The starting design was a 126-residue nanobody (VHH), and the model found no reliable way to seat it on its target, a DUF5348 domain-containing protein from Acetobacterium. All structures and effects on binding described here are a prediction model's estimates, and none was measured.

Target sequence: MKKGTLLVSGNKTYQIVGLNGRDLVLVETSGNYDQVLIYGPQELWLLIEENRFELVVEGKKKSSGKK

Starting nanobody: QVQLQESGGGLVQAGGSLTLSCAVSGLISRLYLMGWFRQAPGKEREFVAAIFTSGGDTYYTDSVKGRFTISRDNAKNTVFLQMNSLKPEDTAVYYCAALERRGGSLVFSKSTADYWGQGTQVTVSS

Backbone model:
């Protein structure tokens, strides 16, 4: 995952804005801008696998394998 | 364990500049992230800027990008917010906040920051 990647959780959208060491720094881009989230890369991938976050793929609504 | 004290607030005309300071004391070595929030009358407290204690990377809310700069003086344990091109909508009480390093994921927000200062008023007249 890289800077600029968008993720959705519930009705909120987040963007990866950079790194701190190996940790990914995310900020909410919907409305309120009220928090900064910090995840290890493996932890964020686990959350995506658990459907707590969904990746937003440019040009498509959601690009997950159908199976 | 950590004390935060803001200073530098005041009244300034639109287009003007102001520098806020946050003096940090106590167990400073435990801090991972420091930053600024603000609360305008009748609004929720909102994130403004953050700086990481290691590496010094910074993040800003969109409405202040290009106008505000957060920085640290490690030797003096002080965090600064340089505010330029001030607008009336920047009027608020500004709070210094800090977050300790913990294992796992972290959130720096109005509900999860570990330490807060008492706030300093910034008023921008049109």
């Amino acid at each position: 995952m890289k800077k600029g990647t968008l993720l959705v959780s519930g009705n909120k959208t987040y963007q990866i804005v950079g790194l701190n060491g190996r940790d990914l720094v995310l900020v909410e881009t919907s409305g309120n801008y009220d928090q900064v989230l910090i995840y290890g890369p493996q932890e964020l991938w686990l959350l995506i696998e658990e459907n707590r976050f969904e990746l937003v793929v440019e040009g498509k609504k959601k690009s997950s394998g159908k199976k | 364990q950590v004390q935060l004290q803001e200073s530098g607030g005041g009244l300034v005309q639109a287009g003007g500049s102001l520098t806020l300071s946050c003096a940090v004391s106590g167990l400073i070595s435990r801090l991972y992230l420091m930053g600024w929030f603000r609360q305008a009358p009748g609004k929720e407290r909102e994130f403004v800027a953050a700086i990481f204690t290691s590496g010094g990377d910074t993040y800003y809310t969109d409405s202040v990008k290009g106008r505000f700069t957060i920085s640290r003086d490690n030797a003096k344990n002080t965090v600064f917010l340089q505010m330029n091109s001030l607008k009336p909508e920047d009027t608020a009480v500004y709070y210094c906040a800090a977050l300790e390093r913990r294992g796992g994921s972290l959130v720096f927000s109005k509900s999860t920051a570990d330490y807060w200062g008492q706030g300093t008023q910034v008023t921008v007249s049109s």

Numbering runs sequentially along each chain and follows no antibody scheme. Substitutions were always in the nanobody, and each round was compared with the parent, the best design up to that point.

Round 1 made Arg101→Asp, reversing a charge in CDR3 at a residue with no assignable contacts. Computed binding went down. The variant also lacked a dependable pose, so no particular interaction explained the drop.

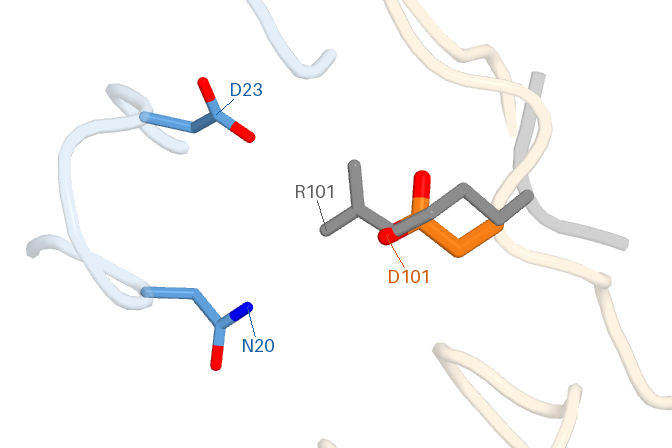
Arg101→Asp with target Asn20 and Asp23; in close-ups the old side chain is gray, the new one orange and the target's residues blue. These views use one predicted model apiece and draw its polar contacts as dashes; the text goes by what most predictions agree on, which may be fewer bonds.

Round 2, Phe52→Leu + Phe108→Arg, removed aromatic rings from CDR2 and CDR3, neither with a known partner. The pair was predicted to be damaging. Placement remained uncertain, and the two effects could not be separated.

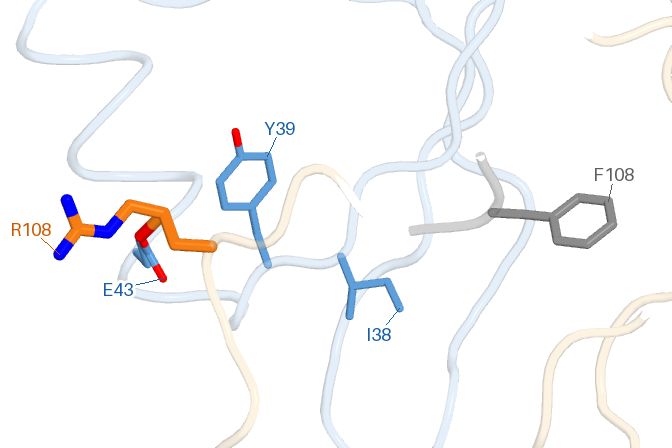
Phe108→Arg with target Ile38, Tyr39 and Glu43, the old binder laid onto the new pose.

Round 3 put β-branched side chains at two adjacent, still unplaced CDR3 positions with Ser105→Thr + Leu106→Val. Computed binding fell, and no reliable contacts emerged to show why.

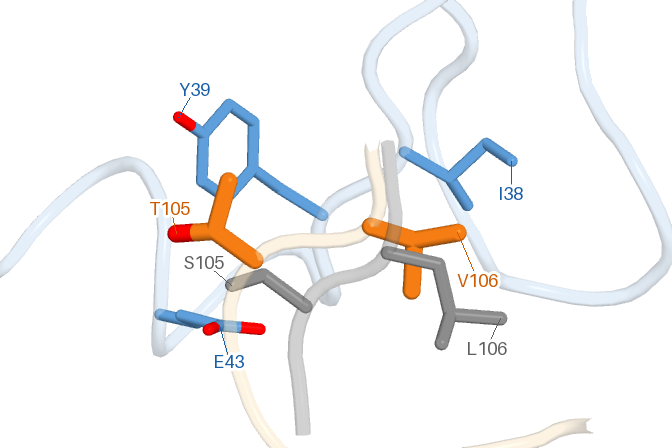
Ser105→Thr + Leu106→Val with target Ile38, Tyr39 and Glu43.

In round 4, Leu106→Met + Phe108→Val kept both of these unplaced CDR3 residues hydrophobic while changing their shapes. This was predicted to be damaging, and the nanobody still had no settled position.

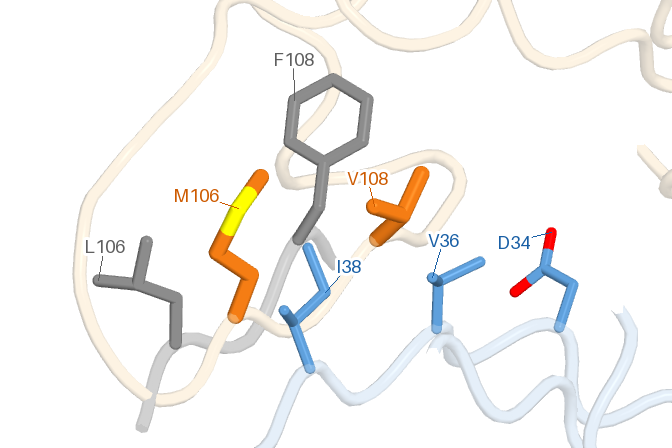
Leu106→Met + Phe108→Val with target Asp34, Val36 and Ile38.

Round 5 tested Leu106→Phe alone, putting a ring in place of a leucine with no established contacts. Computed binding went down. The pose stayed unresolved, but extra hydrophobic bulk here was apparently not enough to anchor the loop.

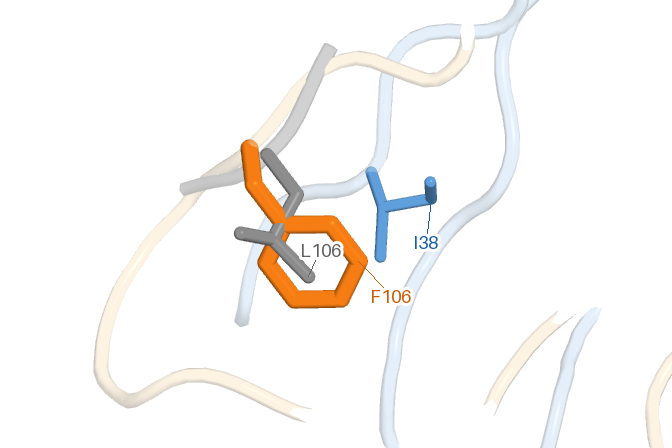
Leu106→Phe with target Ile38.

Round 6 combined Tyr32→Glu + Ser105→Gly, adding a negative charge to CDR1 and removing a side chain from CDR3, both at sites without known partners. The prediction was that this was damaging. With no trustworthy pose, the cause remained open.

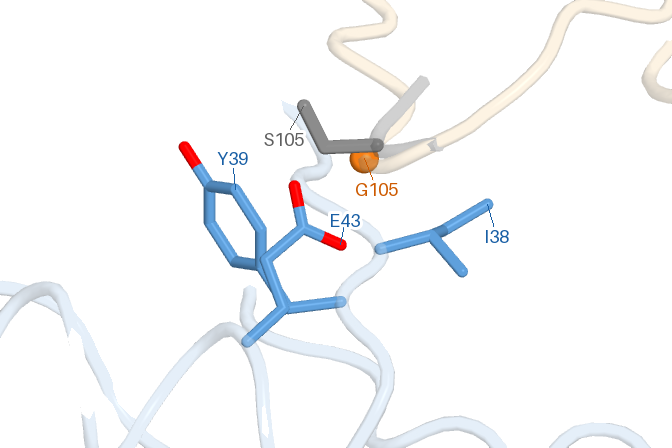
Ser105→Gly with target Ile38, Tyr39 and Glu43.

Round 7 made Ser105→Tyr, exchanging the small, unplaced serine for a large aromatic residue. Computed binding went up, and this variant became the parent. The nanobody now had a defined pose, with Tyr105 resting against target Tyr39 and the helical residue Glu43. The ring probably supplied an anchoring surface that serine could not. In this pose CDR3 also paired its backbone with a target strand, while CDR1 and CDR2 lay around target Asn20.

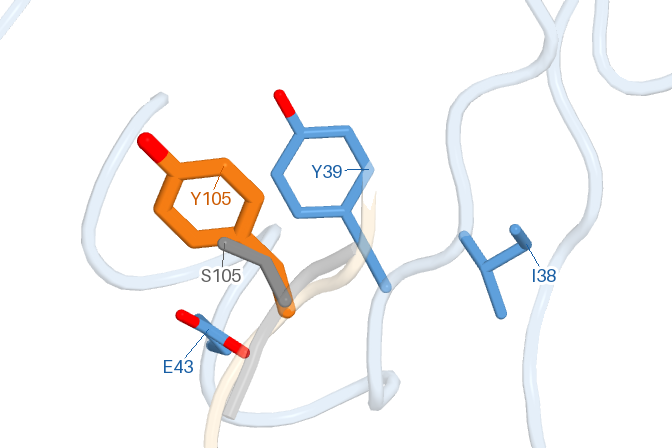
Ser105→Tyr with target Ile38, Tyr39 and Glu43.

Round 8 was Tyr32→His + Phe52→Asn. In the parent, Tyr32 hydrogen-bonded to target Asn20 and Asp23, and Phe52 lay against target Asn20, Val25 and Ile38. Computed binding dropped sharply, and the pose became unreliable. Histidine may have been too short for the hydrogen bonds, or asparagine too small and polar for the hydrophobic patch.

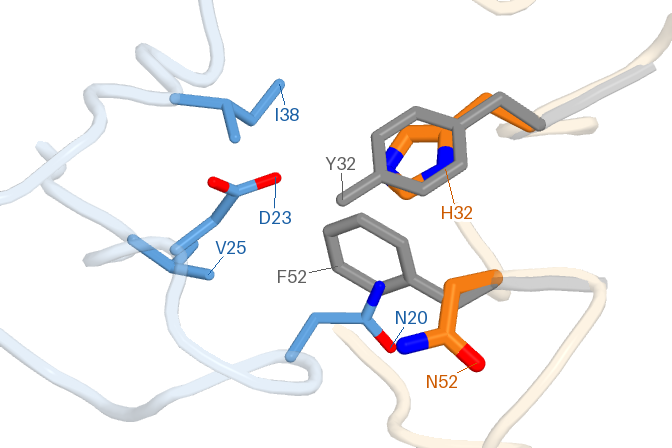
Tyr32→His + Phe52→Asn with target Asn20, Asp23, Val25 and Ile38, the variant laid onto the earlier design's pose.

Round 9, Phe52→Tyr + Leu106→Met, added a hydroxyl to that same CDR2 ring and replaced a leucine that leaned on target Ile38 and shared a backbone hydrogen bond with it. The combination was predicted to be severely damaging. No clear pose survived. Both changes were chemically modest, suggesting that at least one site was sensitive to exact shape or polarity.

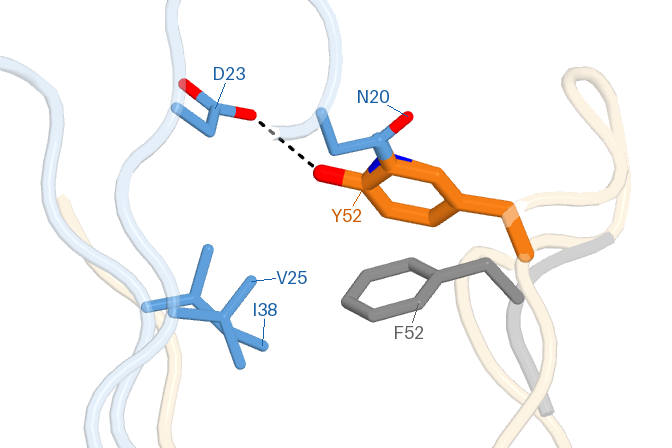
Phe52→Tyr with target Asn20, Asp23, Val25 and Ile38.

In round 10, Arg101→Phe replaced the residue that formed a salt bridge with target Asp23. Computed binding fell steeply, and the model could no longer place the nanobody. Phenylalanine cannot pair with a carboxylate, so this single substitution suggested that the salt bridge helped hold the complex together.

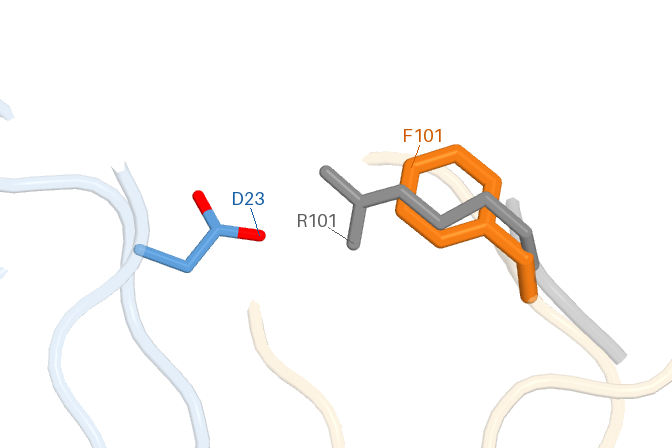
Arg101→Phe with target Asp23.

Round 11 made Phe52→Met + Arg101→Gln, altering both the ring over target Val25 and Ile38 and the partner of target Asp23. This was predicted to be highly damaging, and left no dependable pose. Methionine is hydrophobic and glutamine can donate hydrogen bonds, but the missing flat ring, the missing charge or both may have mattered.

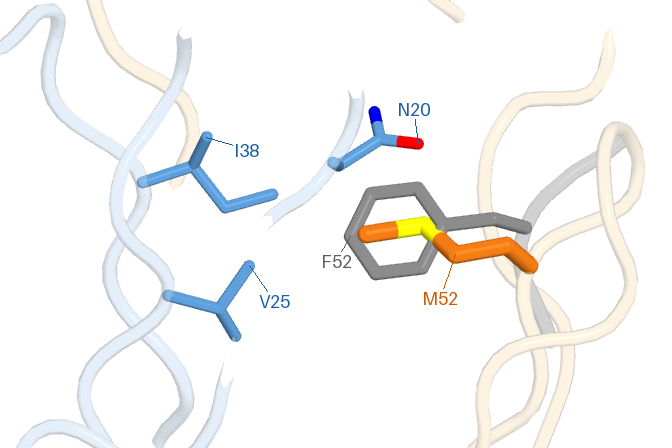
Phe52→Met with target Asn20, Val25 and Ile38.

Round 12 brought Leu33→Thr + Ser54→His. Leu33 in CDR1 only grazed target Ile38, and Ser54 in CDR2 was similarly marginal at target Asn20. The pair was predicted to be advantageous, and both were carried forward in the new parent. Thr33 and His54 made the same faint contacts as their predecessors, which left the gain unexplained and creditable to neither alone.

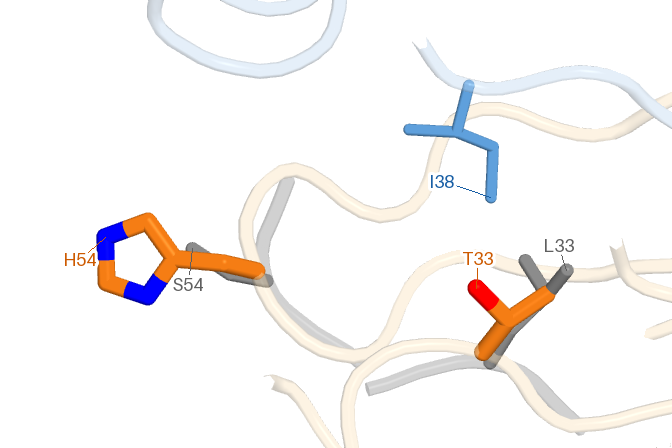
Leu33→Thr + Ser54→His with target Ile38.

Round 13 tried Tyr105→Leu, at the ring that in this parent rested on target Tyr39. Computed binding went down by a wide margin, with no reliable pose remaining. Hydrophobicity alone seemed insufficient, perhaps because leucine lacks tyrosine's reach and flat face.

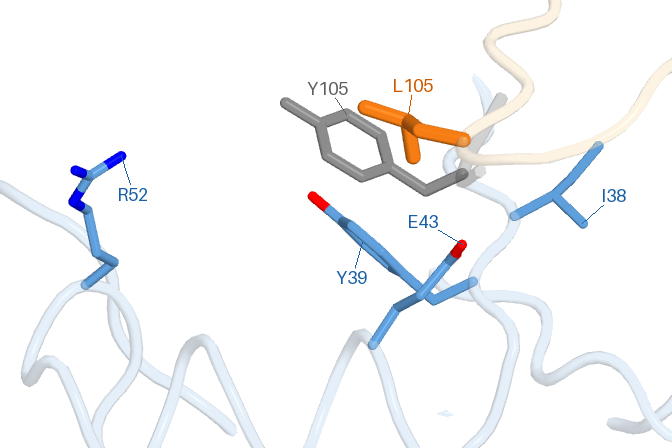
Tyr105→Leu with target Ile38, Tyr39, Glu43 and Arg52.

Round 14 made Tyr32→Glu on its own. The tyrosine hydrogen-bonded to target Asp23 and to both the side chain and backbone of Asn20, and it touched Ile38. The substitution was predicted to be very damaging, and the placement dissolved. Glutamate probably cost the ring's packing and the hydroxyl's hydrogen bonds while bringing a like charge close to Asp23.

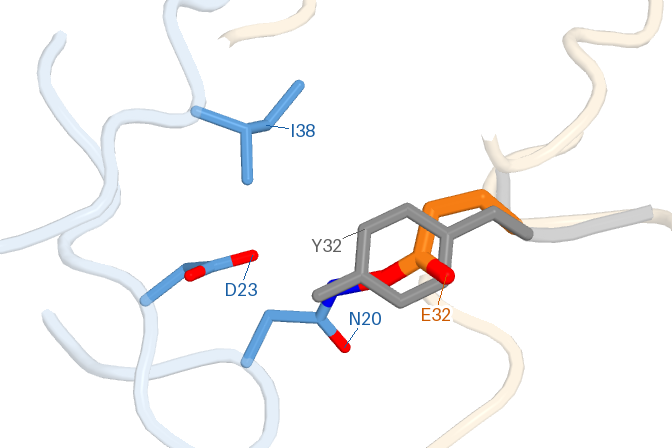
Tyr32→Glu with target Asn20, Asp23 and Ile38.

In round 15, Ala50→Gln enlarged a CDR2 residue that just brushed target Val36. Computed binding plunged, and the pose was no longer credible. A light contact need not mean spare room: the longer, polar glutamine may have crowded a hydrophobic spot that suited a methyl group.

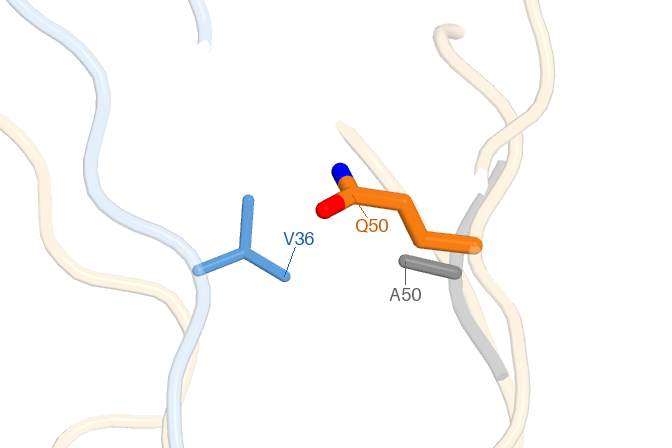
Ala50→Gln with target Val36.

Round 16 was Arg101→Tyr + Phe108→Tyr. Arg101 held the salt bridge to target Asp23, and Phe108 made a backbone-to-backbone hydrogen bond with target Val36. The change was predicted to be strongly damaging, with no firm pose. Given round 10, losing the salt bridge could have been enough, so little was learned about position 108.

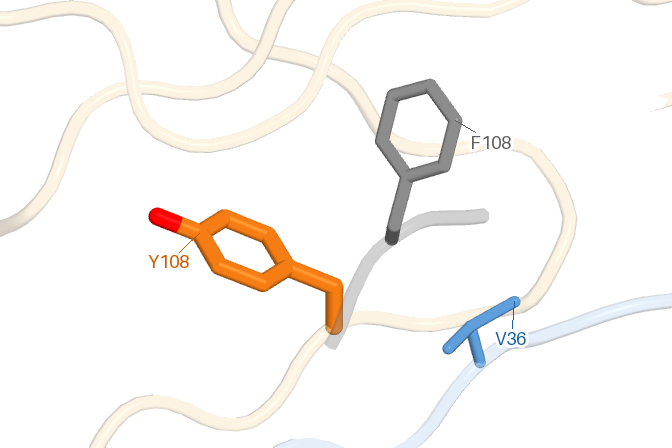
Phe108→Tyr with target Val36, the variant laid onto the earlier design's pose.

Round 17, Tyr105→Thr + Leu106→Val, shortened the CDR3 residues lying on target Tyr39 and Ile38, respectively. Computed binding went far down, and the nanobody lost its defined position. Removing the ring was a likely cause, in line with round 13, although valine may have contributed.

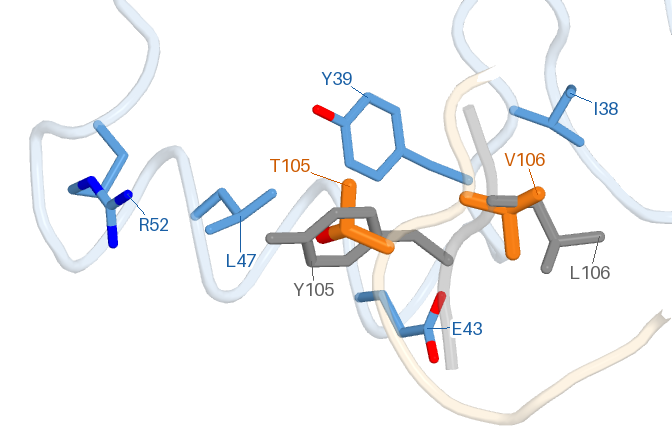
Tyr105→Thr + Leu106→Val with target Ile38, Tyr39, Glu43, Leu47 and Arg52.

Round 18 made Tyr105→Lys, swapping the ring on target Tyr39 for a flexible, positively charged chain. This was predicted to be severely damaging and gave no reliable pose. Lysine might in principle pair with nearby target Glu43, but aromatic packing appeared to matter more here than charge.

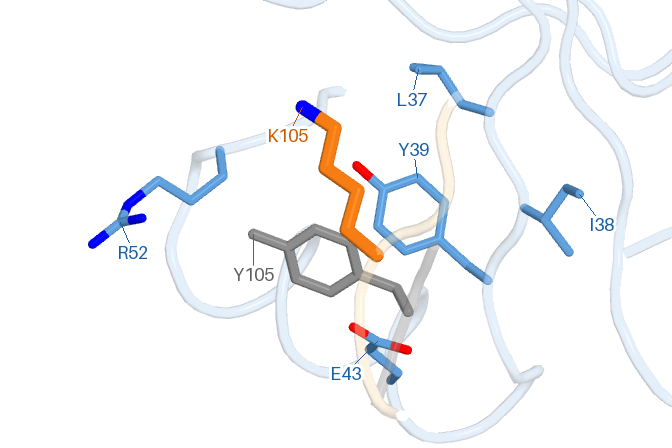
Tyr105→Lys with target Leu37, Ile38, Tyr39, Glu43 and Arg52.

Round 19 combined Thr33→Met + Leu106→Asn. Thr33 hardly reached target Ile38, whereas Leu106 packed against it and hydrogen-bonded to it through the backbone. Computed binding went up greatly, and both substitutions were kept. Met33 now lay on target Val36 and Ile38, plausibly filling hydrophobic space that threonine had left open. Asn106 retained the leucine's contacts and added another hydrogen bond to the Ile38 backbone, something its amide side chain allows and leucine's does not.

Elsewhere, nanobody Gly104 gained a backbone hydrogen bond with target Gly40, and Tyr105 extended its packing to target Glu43 and Leu47, while Tyr32 lost a hydrogen bond to target Asn20. CDR3 seemed to have settled more closely along the target, though neither substitution could be credited separately.

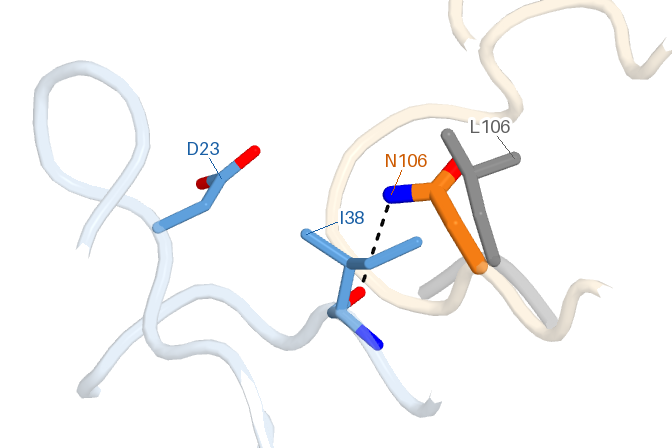
Leu106→Asn with target Asp23 and Ile38.

The round 19 variant was the best design overall, with a confidently modelled interface and computed binding far above that of the start. It carried Leu33→Met + Ser54→His + Ser105→Tyr + Leu106→Asn.

Final nanobody: QVQLQESGGGLVQAGGSLTLSCAVSGLISRLYMMGWFRQAPGKEREFVAAIFTHGGDTYYTDSVKGRFTISRDNAKNTVFLQMNSLKPEDTAVYYCAALERRGGYNVFSKSTADYWGQGTQVTVSS

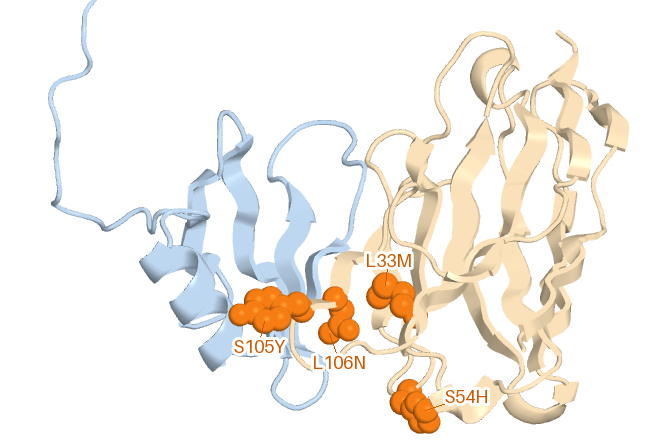
The whole final complex, with the target in pale blue, the binder in pale orange and the side chains that differ from the start as orange spheres.

Overall, the predictions favored a CDR3 running alongside the target's strand, with the backbones of nanobody Gly104, Asn106 and Phe108 bonded to target Gly40, Ile38 and Val36. Nanobody Val107 and Ser109 added packing around target Gln35 and Leu37. The framework contributed too: Phe47 lay on target Tyr33, Asp34 and Val36, and Tyr60 through Ser63 met the target loop from Gly31 to Tyr33. These framework residues were never varied, so their importance was inferred from the model alone.

Among nanobody side chains, single substitutions gave the clearest support to an aromatic tyrosine at 105 against target Tyr39 and the neighboring helix, a positive arginine at 101 and a hydrogen-bonding tyrosine at 32 facing target Asp23, and a small residue at 50 beside target Val36. Paired substitutions, which were less conclusive, favored phenylalanine at 52 and methionine at 33 over the hydrophobic patch of target Val25, Val36 and Ile38, with asparagine at 106 to bond to the strand's backbone. The predictions argued against negative charge near target Asp23, loss of the salt bridge, a long polar side chain at 50, and any of the non-aromatic residues tried at 105.